The target is a thiol-disulfide isomerase or thioredoxin from Microbulbifer.

Target sequence: MTIIRSVACLWLAAAISACSDGAGELATIDGESIEPSGKVLLVNYWAEWCKPCREEIPELNHLAGGDAGVQVVGVNYDQLPAATIAAQAAKLGIEFPVLAAEPAGRWGQPRPEVLPTTFIIGADGEWRQTLVGPQTEESLRAALKQSRL

Starting minibinder sequence: DDWYDLMFQLMKRNPGLSQSQYFFLMQKQFAPYFRRNGISYRELRRFFYFFERDFDELQRRLRQ

Folding the sequences together gives this model.
């Protein structure tokens, strides 16, 4: 009595195209791209209705403008159309690039449940830390130091 | 309604914070409640829009 077990039932051909995701380019609302490789990346989740998000923008602008080894990018939490995000970013004085789409799962981290939230991504493209709550330039630099960046 | 009651209790237990500190504290302390009750972030957005508008009035009521 020979029972031939046909074959692994696991042919979910989840041929997820290996688009260069982890360290690949990040499309921005301007129609441009950011190449994050070789720089520490700060991914800041924000929304117009989030008062402490708005209050930390000057701190993030100053950090981004003062450190060539650090790239700051914004993510609009409401997932609005690019033109709406651009208008909000301009009104709020955001000087760093804003991503065209939420980078869900890109660094193996869950979507933030609390705003503001900032991911610290190493120059190697790997997640190092999640900062929950409003930050200052001082607290961001301390966190970079703690992450050996 | 339930949001304002939660925020009033939070403000009573933690007086003298800024509006932004209450914004953050509300999310942090009640995230498990939001998850357990299926409360969407869009509902939270609506509450915080009105909270920002009404904050000075809410603070005044707490002093009474």
């Amino acid at each position: 009595m020979t029972i031939i077990r046909s074959v692994a039932c696991l042919w979910l051909a989840a041929a997820i195209s290996a688009c260069s995701d982890g360290a690949g380019e990040l499309a921005t609302i301007d129609g441009e791209s950011i190449e994050p490789s070789g720089k520490v990346l700060l991914v800041n989740y924000w929304a117009e209705w989030c008062k402490p998000c708005r209050e930390e923008i000057p701190e993030l602008n100053h950090l981004a403008g003062g450190d060539a080894g650090v790239q700051v990018v914004g993510v609009n939490y409401d997932q609005l159309p690019a033109a709406t995000i651009a208008a909000q970013a301009a009104k709020l004085g955001i000087e760093f690039p804003v991503l065209a789409a939420e980078p869900a799962g890109r660094w193996g981290q869950p979507r933030p449940e609390v705003l503001p939230t900032t991911f610290i991504i190493g120059a190697d493209g790997e997640w190092r830390q999640t900062l929950v709550g409003p930050q200052t330039e001082e607290s961001l630099r301390a966190a970079l130091k703690q992450s050996r960046l | 309604d339930d949001w304002y009651d939660l925020m009033f209790q939070l403000m009573k237990r933690n007086p003298g914070l800024s509006q932004s500190q209450y914004f953050f504290l509300m999310q942090k302390q009640f995230a498990p409640y939001f998850r357990r009750n299926g409360i969407s972030y869009r509902e939270l957005r609506r509450f915080f829009y009105f909270f920002e508008r009404d904050f000075d009035e809410l603070q005044r009521r707490l002093r009474q």

All structures and binding outcomes here come from computed models of the complex, not from measurements.

## Variant 1: F48→Y

With F48→Y, the binder's predicted hold on the target loosens sharply. F48, in the binder's third helix, lies against W49 in a target loop. Tyrosine keeps the aromatic ring and adds only a hydroxyl, yet the model can no longer place the binder reliably. The original contact does not explain so large an effect.

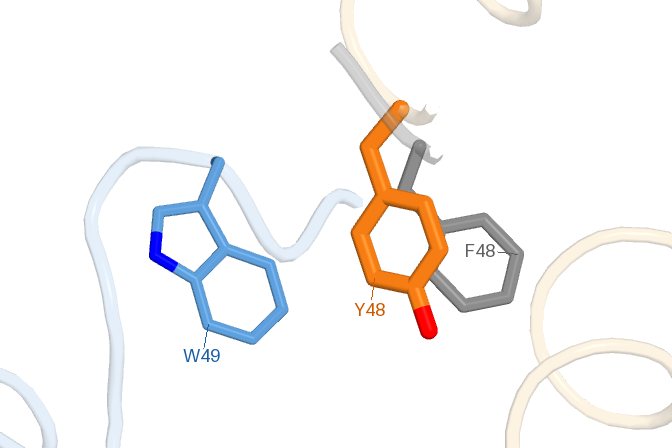
F48→Y beside target W49, with the old side chain in gray, the new one in orange and target residues in blue. The close-ups each come from a single predicted structure, whose polar contacts are dashed; the description keeps to bonds found in a majority of the models.

## Variant 2: F23→Y/F48→Y/Y49→R

When F23→Y/F48→Y/Y49→R is introduced, the modelled complex is much weaker, with no dependable binding position. In the starting design, F23 in the second helix covers target W49, C50 and P52, while binder Y49 has no lasting contact. F48→Y has the same result alone, so we learn little about its companions.

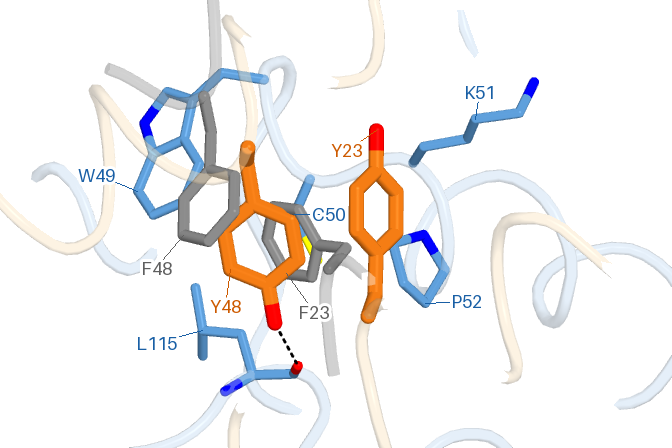
F23→Y and F48→Y with target W49, C50, K51, P52 and L115.

## Variant 3: Q9→R/F23→Y/F48→Y

Compared with the best design so far, still the starting one, Q9→R/F23→Y/F48→Y produces far looser predicted binding. The same tyrosines now come with an arginine in the first helix, where binder Q9 has no regular partner on the target. Placement is again uncertain, so this added charge offers no rescue.

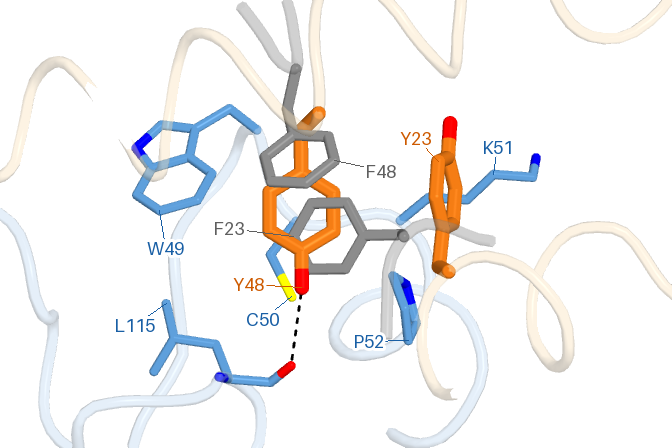
F23→Y and F48→Y near target W49, C50, K51, P52 and L115.

## Variant 4: Q19→L/Y41→A/E52→D

The modelled interface after Q19→L/Y41→A/E52→D is much less stable, and no convincing arrangement emerges. Originally, binder Q19 rests against target K51, Y41 against target W49 and Y77, and E52 forms a salt bridge with target R54. Removing the ring or shortening the acid could each be costly, but their effects cannot be separated here.

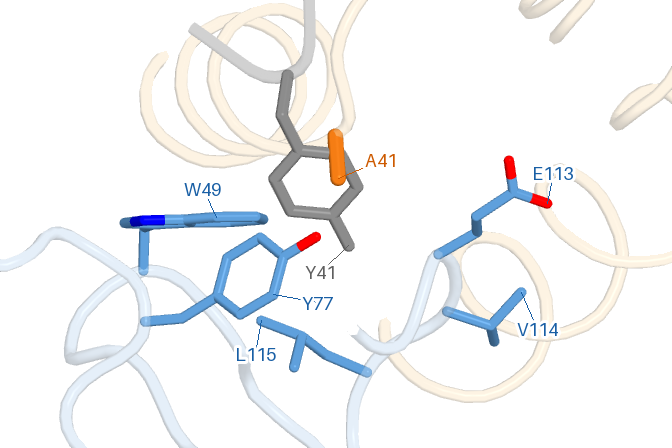
Y41→A overlaid on the earlier pose, with target W49, Y77, E113, V114 and L115.

## Variant 5: S20→L/F23→W/F48→E

With S20→L/F23→W/F48→E, the predicted grip slackens greatly and the binder's position becomes unclear. Binder S20 touches target P52 and hydrogen-bonds to E55, which leucine's side chain cannot do. Tryptophan needs more room than F23, and glutamate puts a charge where a ring meets target W49. Any of these could contribute.

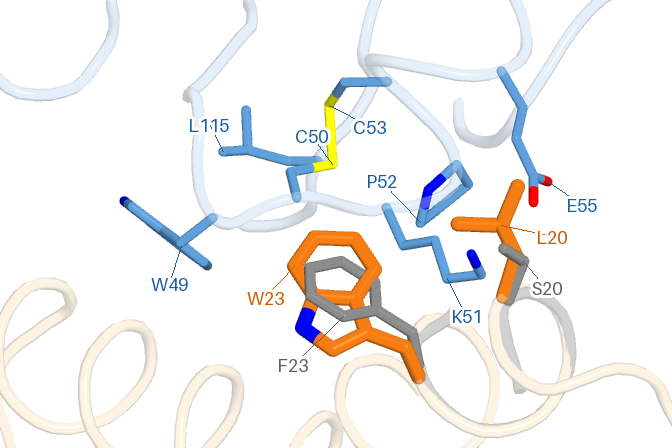
F23→W and S20→L overlaid on the earlier pose, with target W49, C50, K51, P52, C53, E55 and L115.

## Variant 6: Q19→E/F48→Q/E52→A

When Q19→E/F48→Q/E52→A is introduced, the predicted complex is far weaker, although it still has a defined geometry. Binder E19 gains a salt bridge with target K51, and Q48 stays against target W49 while hydrogen-bonding to its backbone. However, A52 gives up the pairing with target R54, and binder R45 loses its bridge to target D78. The new polar contacts apparently cannot make up for the lost ring and ion pairs.

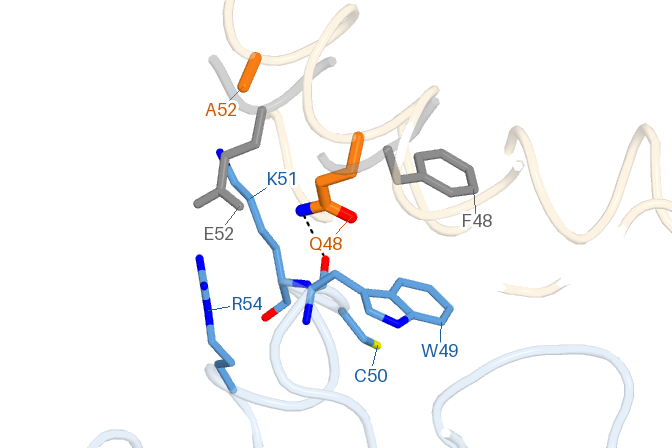
F48→Q and E52→A with target W49, C50, K51 and R54.

## Variant 7: F24→I/A31→N/F48→Y

Relative to the starting design, F24→I/A31→N/F48→Y produces tighter predicted binding, and this becomes the best design so far. In the second helix, I24 retains the phenylalanine's contacts with target V114, G133 and P134, leaving only V132. Binder N31 reaches the backbone of target E113 with a hydrogen bond that alanine's side chain could not make, and Y48 sits against target W49.

A smaller hydrophobe may suit those target loops, or the new polar link may help, but neither is tested alone. The replacement at 48 that is so damaging by itself is accommodated in this company, and all three carry forward.

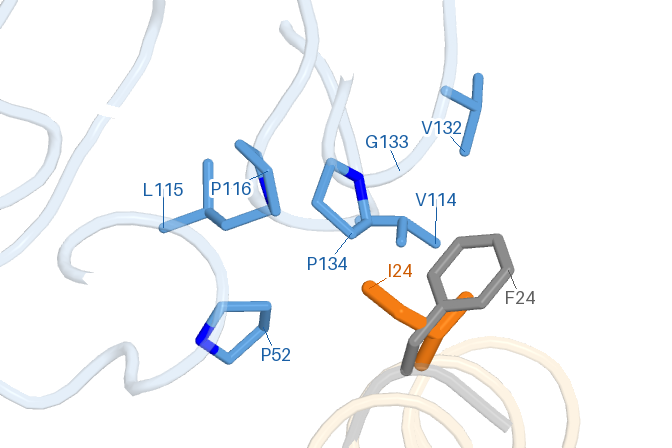
F24→I with target P52, V114, L115, P116, V132, G133 and P134.

## Variant 8: R35→Q

The predicted interface after R35→Q is far less stable than in variant 7, with no trustworthy placement. R35, in the binder's second helix, forms a salt bridge with E113 in a target loop. Glutamine is shorter and neutral, so losing that attraction is a plausible cause.

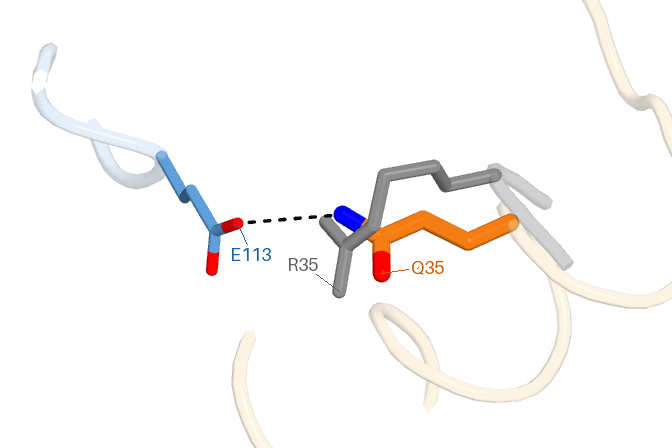
R35→Q beside target E113.

## Variant 9: F23→Y

With F23→Y added to variant 7, the modelled hold tightens, giving a new best design so far. The ring keeps target P52 but exchanges W49 and C50 for K51, perhaps because the hydroxyl prefers more polar surroundings.

Elsewhere, binder Q27 picks up target W49, K28 meets V114, and Y41 reaches L80. Binder S20 lets go of target P52 and E55, and I24 leaves P134. The gain belongs to this single replacement, though it seems to work by resettling the wider interface. The tyrosine, which does not rescue variants 2 and 3, is kept on this background.

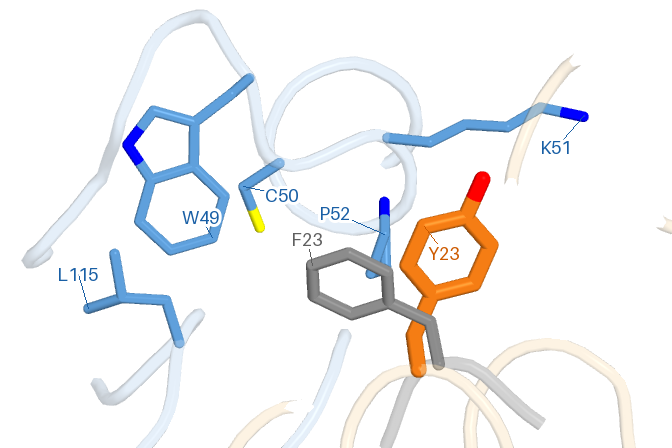
F23→Y with target W49, C50, K51, P52 and L115.

## Variant 10: I24→F/N31→L/R45→S

When I24→F/N31→L/R45→S is introduced into variant 9, the computed complex is much weaker and its arrangement uncertain. The bulky ring returns where binder I24 meets target V114, and leucine replaces N31, which by now only grazes the target. Binder R45 lies along target W49 and pairs with target E48, despite the like charge of K91 nearby. Serine has neither its reach nor its charge, a likely cost, though not an isolated one.

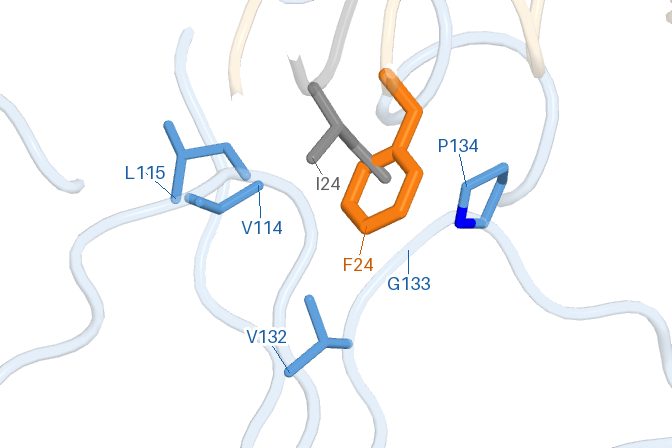
I24→F with target V114, L115, V132, G133 and P134.

## Variant 11: Q21→E/Y41→E/Y49→D

Against the best design so far, Q21→E/Y41→E/Y49→D produces much looser predicted binding. Binder Y41 rests on target D78 and L80 and hydrogen-bonds to Q88, whereas E41 merely brushes Y77. Binder E21 stays out of contact, and D49 hardly reaches target W49. Losing the ring and bringing an acid toward target D78 may explain the drop, although the other added charges could share the blame.

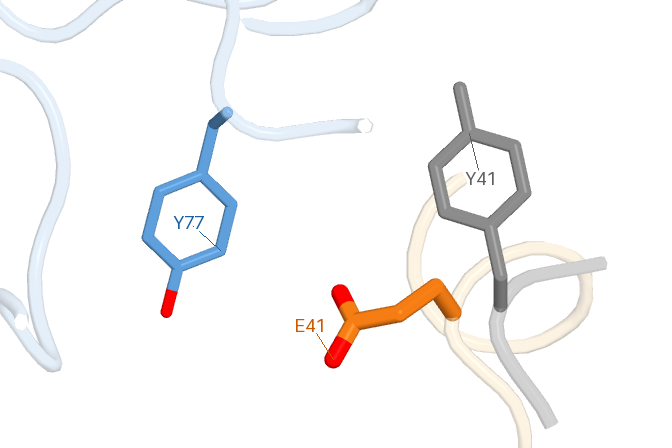
Y41→E beside target Y77, with the old binder overlaid on the new pose.

## Variant 12: Y41→P

The modelled interface after Y41→P is less stable. Proline keeps none of the tyrosine's contacts with target D78, L80 and Q88, and binder R45 also loses its salt bridge to target E48. Binder Q19 gains a hydrogen bond to target K51 and Y49 meets target W49, evidently without compensating. This suggests a need for a large side chain here, though proline may also disturb the third helix.

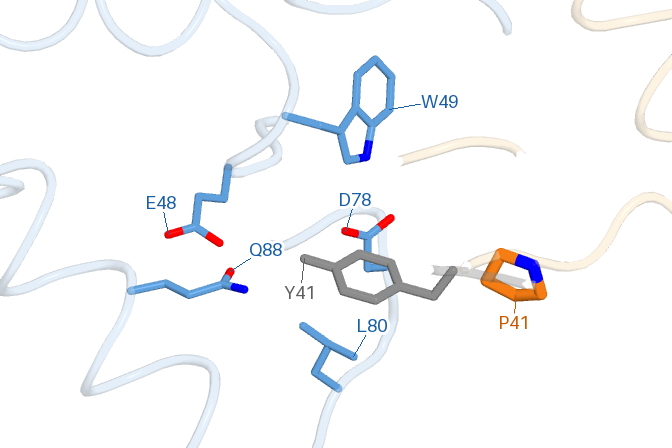
Y41→P with target E48, W49, D78, L80 and Q88.

## Variant 13: L44→K/R45→M/E52→D

With L44→K/R45→M/E52→D, the predicted hold loosens drastically, and the binder finds no reliable seat. All three lie in the third helix. Lysine brings charge to L44's hydrophobic contact with target W49, methionine cannot pair with target E48, and aspartate shortens the acid facing target R54. Each is a plausible liability.

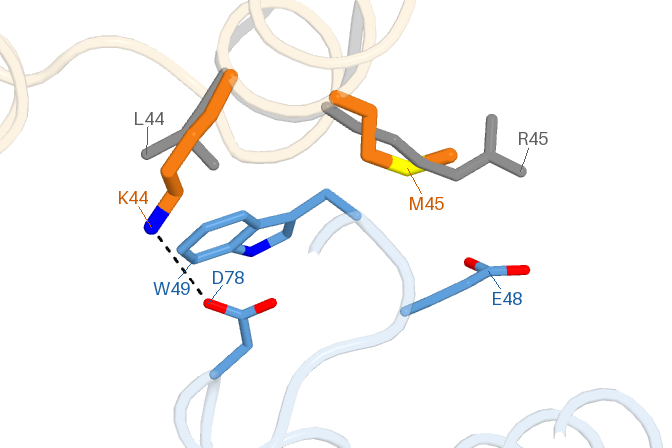
R45→M and L44→K with target E48, W49 and D78.

## Variant 14: E52→D

When E52→D is introduced alone, the predicted complex is far weaker. Yet binder D52, like the glutamate, touches target K51 and forms a salt bridge with R54, so the contacts do not account for the loss. The shorter side chain might strain that pairing, or aspartate's lower helix propensity might matter. This replacement may also contribute to the outcomes of variants 4 and 13.

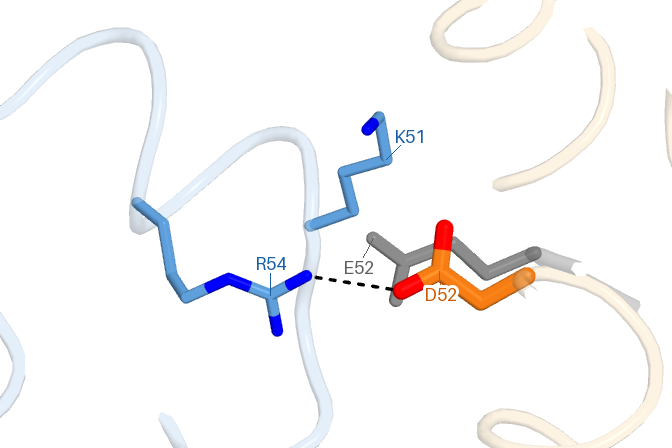
E52→D with target K51 and R54.

## Variant 15: I24→M/L44→V/E52→Q

Compared with variant 9, I24→M/L44→V/E52→Q produces far looser predicted binding, without a well-defined pose. Methionine offers target V114 a more flexible partner, and valine has less reach toward target W49. Glutamine preserves the length of binder E52 but not its charge, so it cannot form the salt bridge to target R54. Their individual costs remain unresolved.

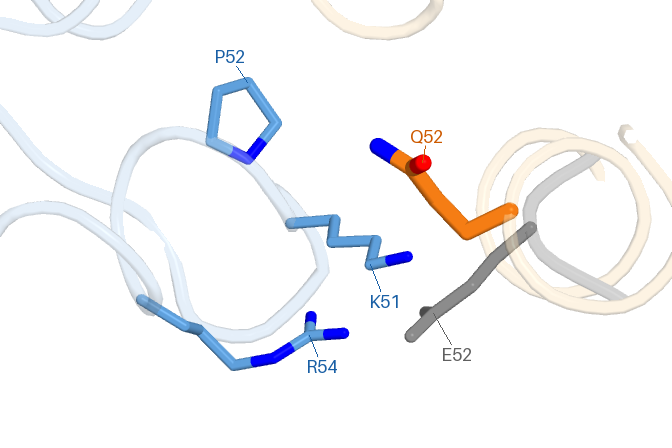
E52→Q overlaid on the earlier pose, with target K51, P52 and R54.

## Variant 16: R35→K/Y49→A/E52→N

The computed interface after R35→K/Y49→A/E52→N is much less stable, and the docking is uncertain. In the best design so far, binder R35 only skims target Y77 and E113, and binder Y49 has no persistent contact. Suspicion therefore falls on asparagine, which takes both length and charge from the partner of target R54, though the others are not cleared.

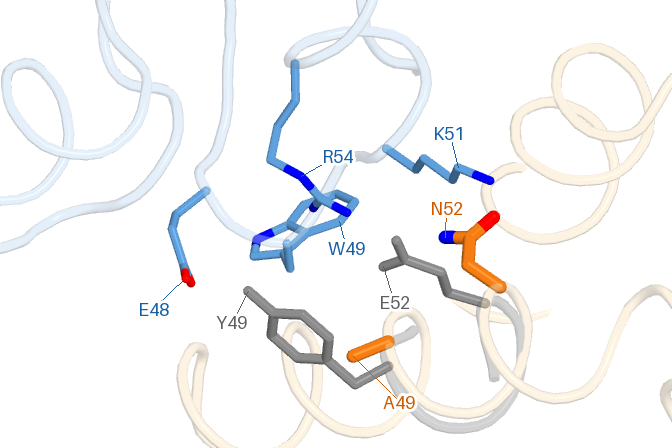
E52→N and Y49→A overlaid on the earlier pose, with target E48, W49, K51 and R54.

## Variant 17: K28→R

With K28→R, the predicted hold is essentially unchanged. Both side chains lie against target V114 from the binder's second helix. The contact probably uses the aliphatic stem they share, leaving the charged tip less important. Lysine stays.

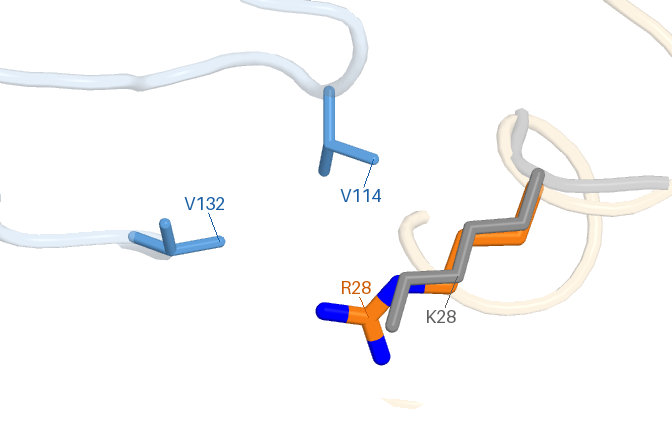
K28→R with target V114 and V132.

## Variant 18: R35→Q/R45→K/E52→M

When R35→Q/R45→K/E52→M is introduced, the modelled complex is much weaker and cannot be placed with assurance. R35→Q is already damaging alone in variant 8, although the arginine has since become peripheral. Lysine at binder position 45 keeps the charge for target E48 but lacks arginine's flat guanidinium group, and methionine cannot form an ion pair with target R54. No single cause can be assigned.

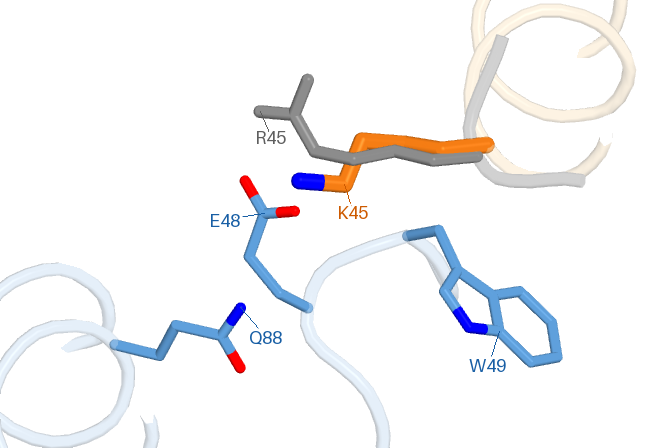
R45→K overlaid on the earlier pose, with target E48, W49 and Q88.

## The best design and what the target favors

Variant 9 is the best overall, carrying F23→Y/F24→I/A31→N/F48→Y, and is predicted to bind far better than the start, with a confidently modelled interface.

Final sequence: DDWYDLMFQLMKRNPGLSQSQYYILMQKQFNPYFRRNGISYRELRRFYYFFERDFDELQRRLRQ

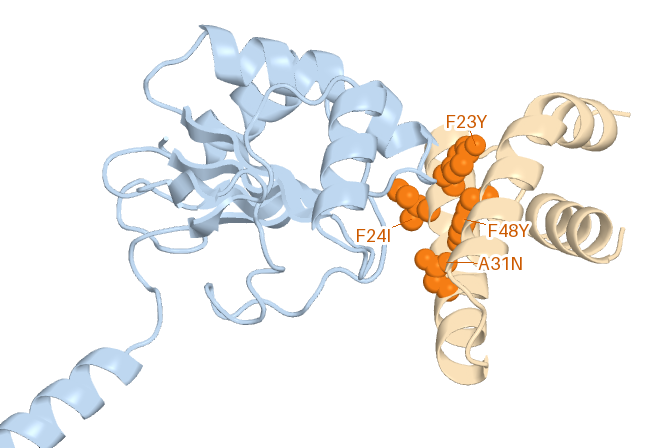
The final complex, with the target in pale blue, the binder in pale orange and side chains that differ from the start as orange spheres.

The predictions favor a binder that surrounds target W49, here with Q27, L44, R45 and Y48. Along the second helix, they favor tyrosine at 23 against target K51 and P52, with isoleucine at 24 and either lysine or arginine at 28 against V114. Binder Q27, never varied, also hydrogen-bonds to the backbone of target L115. The benefit of I24, N31 and Y48 is seen only as a set.

Along the third helix, the models prefer tyrosine at 41, spanning target D78, L80 and Q88, and glutamate at 52 for target R54, where even aspartate is a poor substitute. Arginine at 45, paired with target E48, looks worth keeping, though it is only ever replaced alongside other residues. So does arginine at 35, despite its faint final contact.

The predictions argue against removing the ring at 41, shortening or neutralizing the acid at 52, and adding the hydroxyl at 48 to the starting design by itself. Even conservative replacements here need judging in the company of the binder's other residues.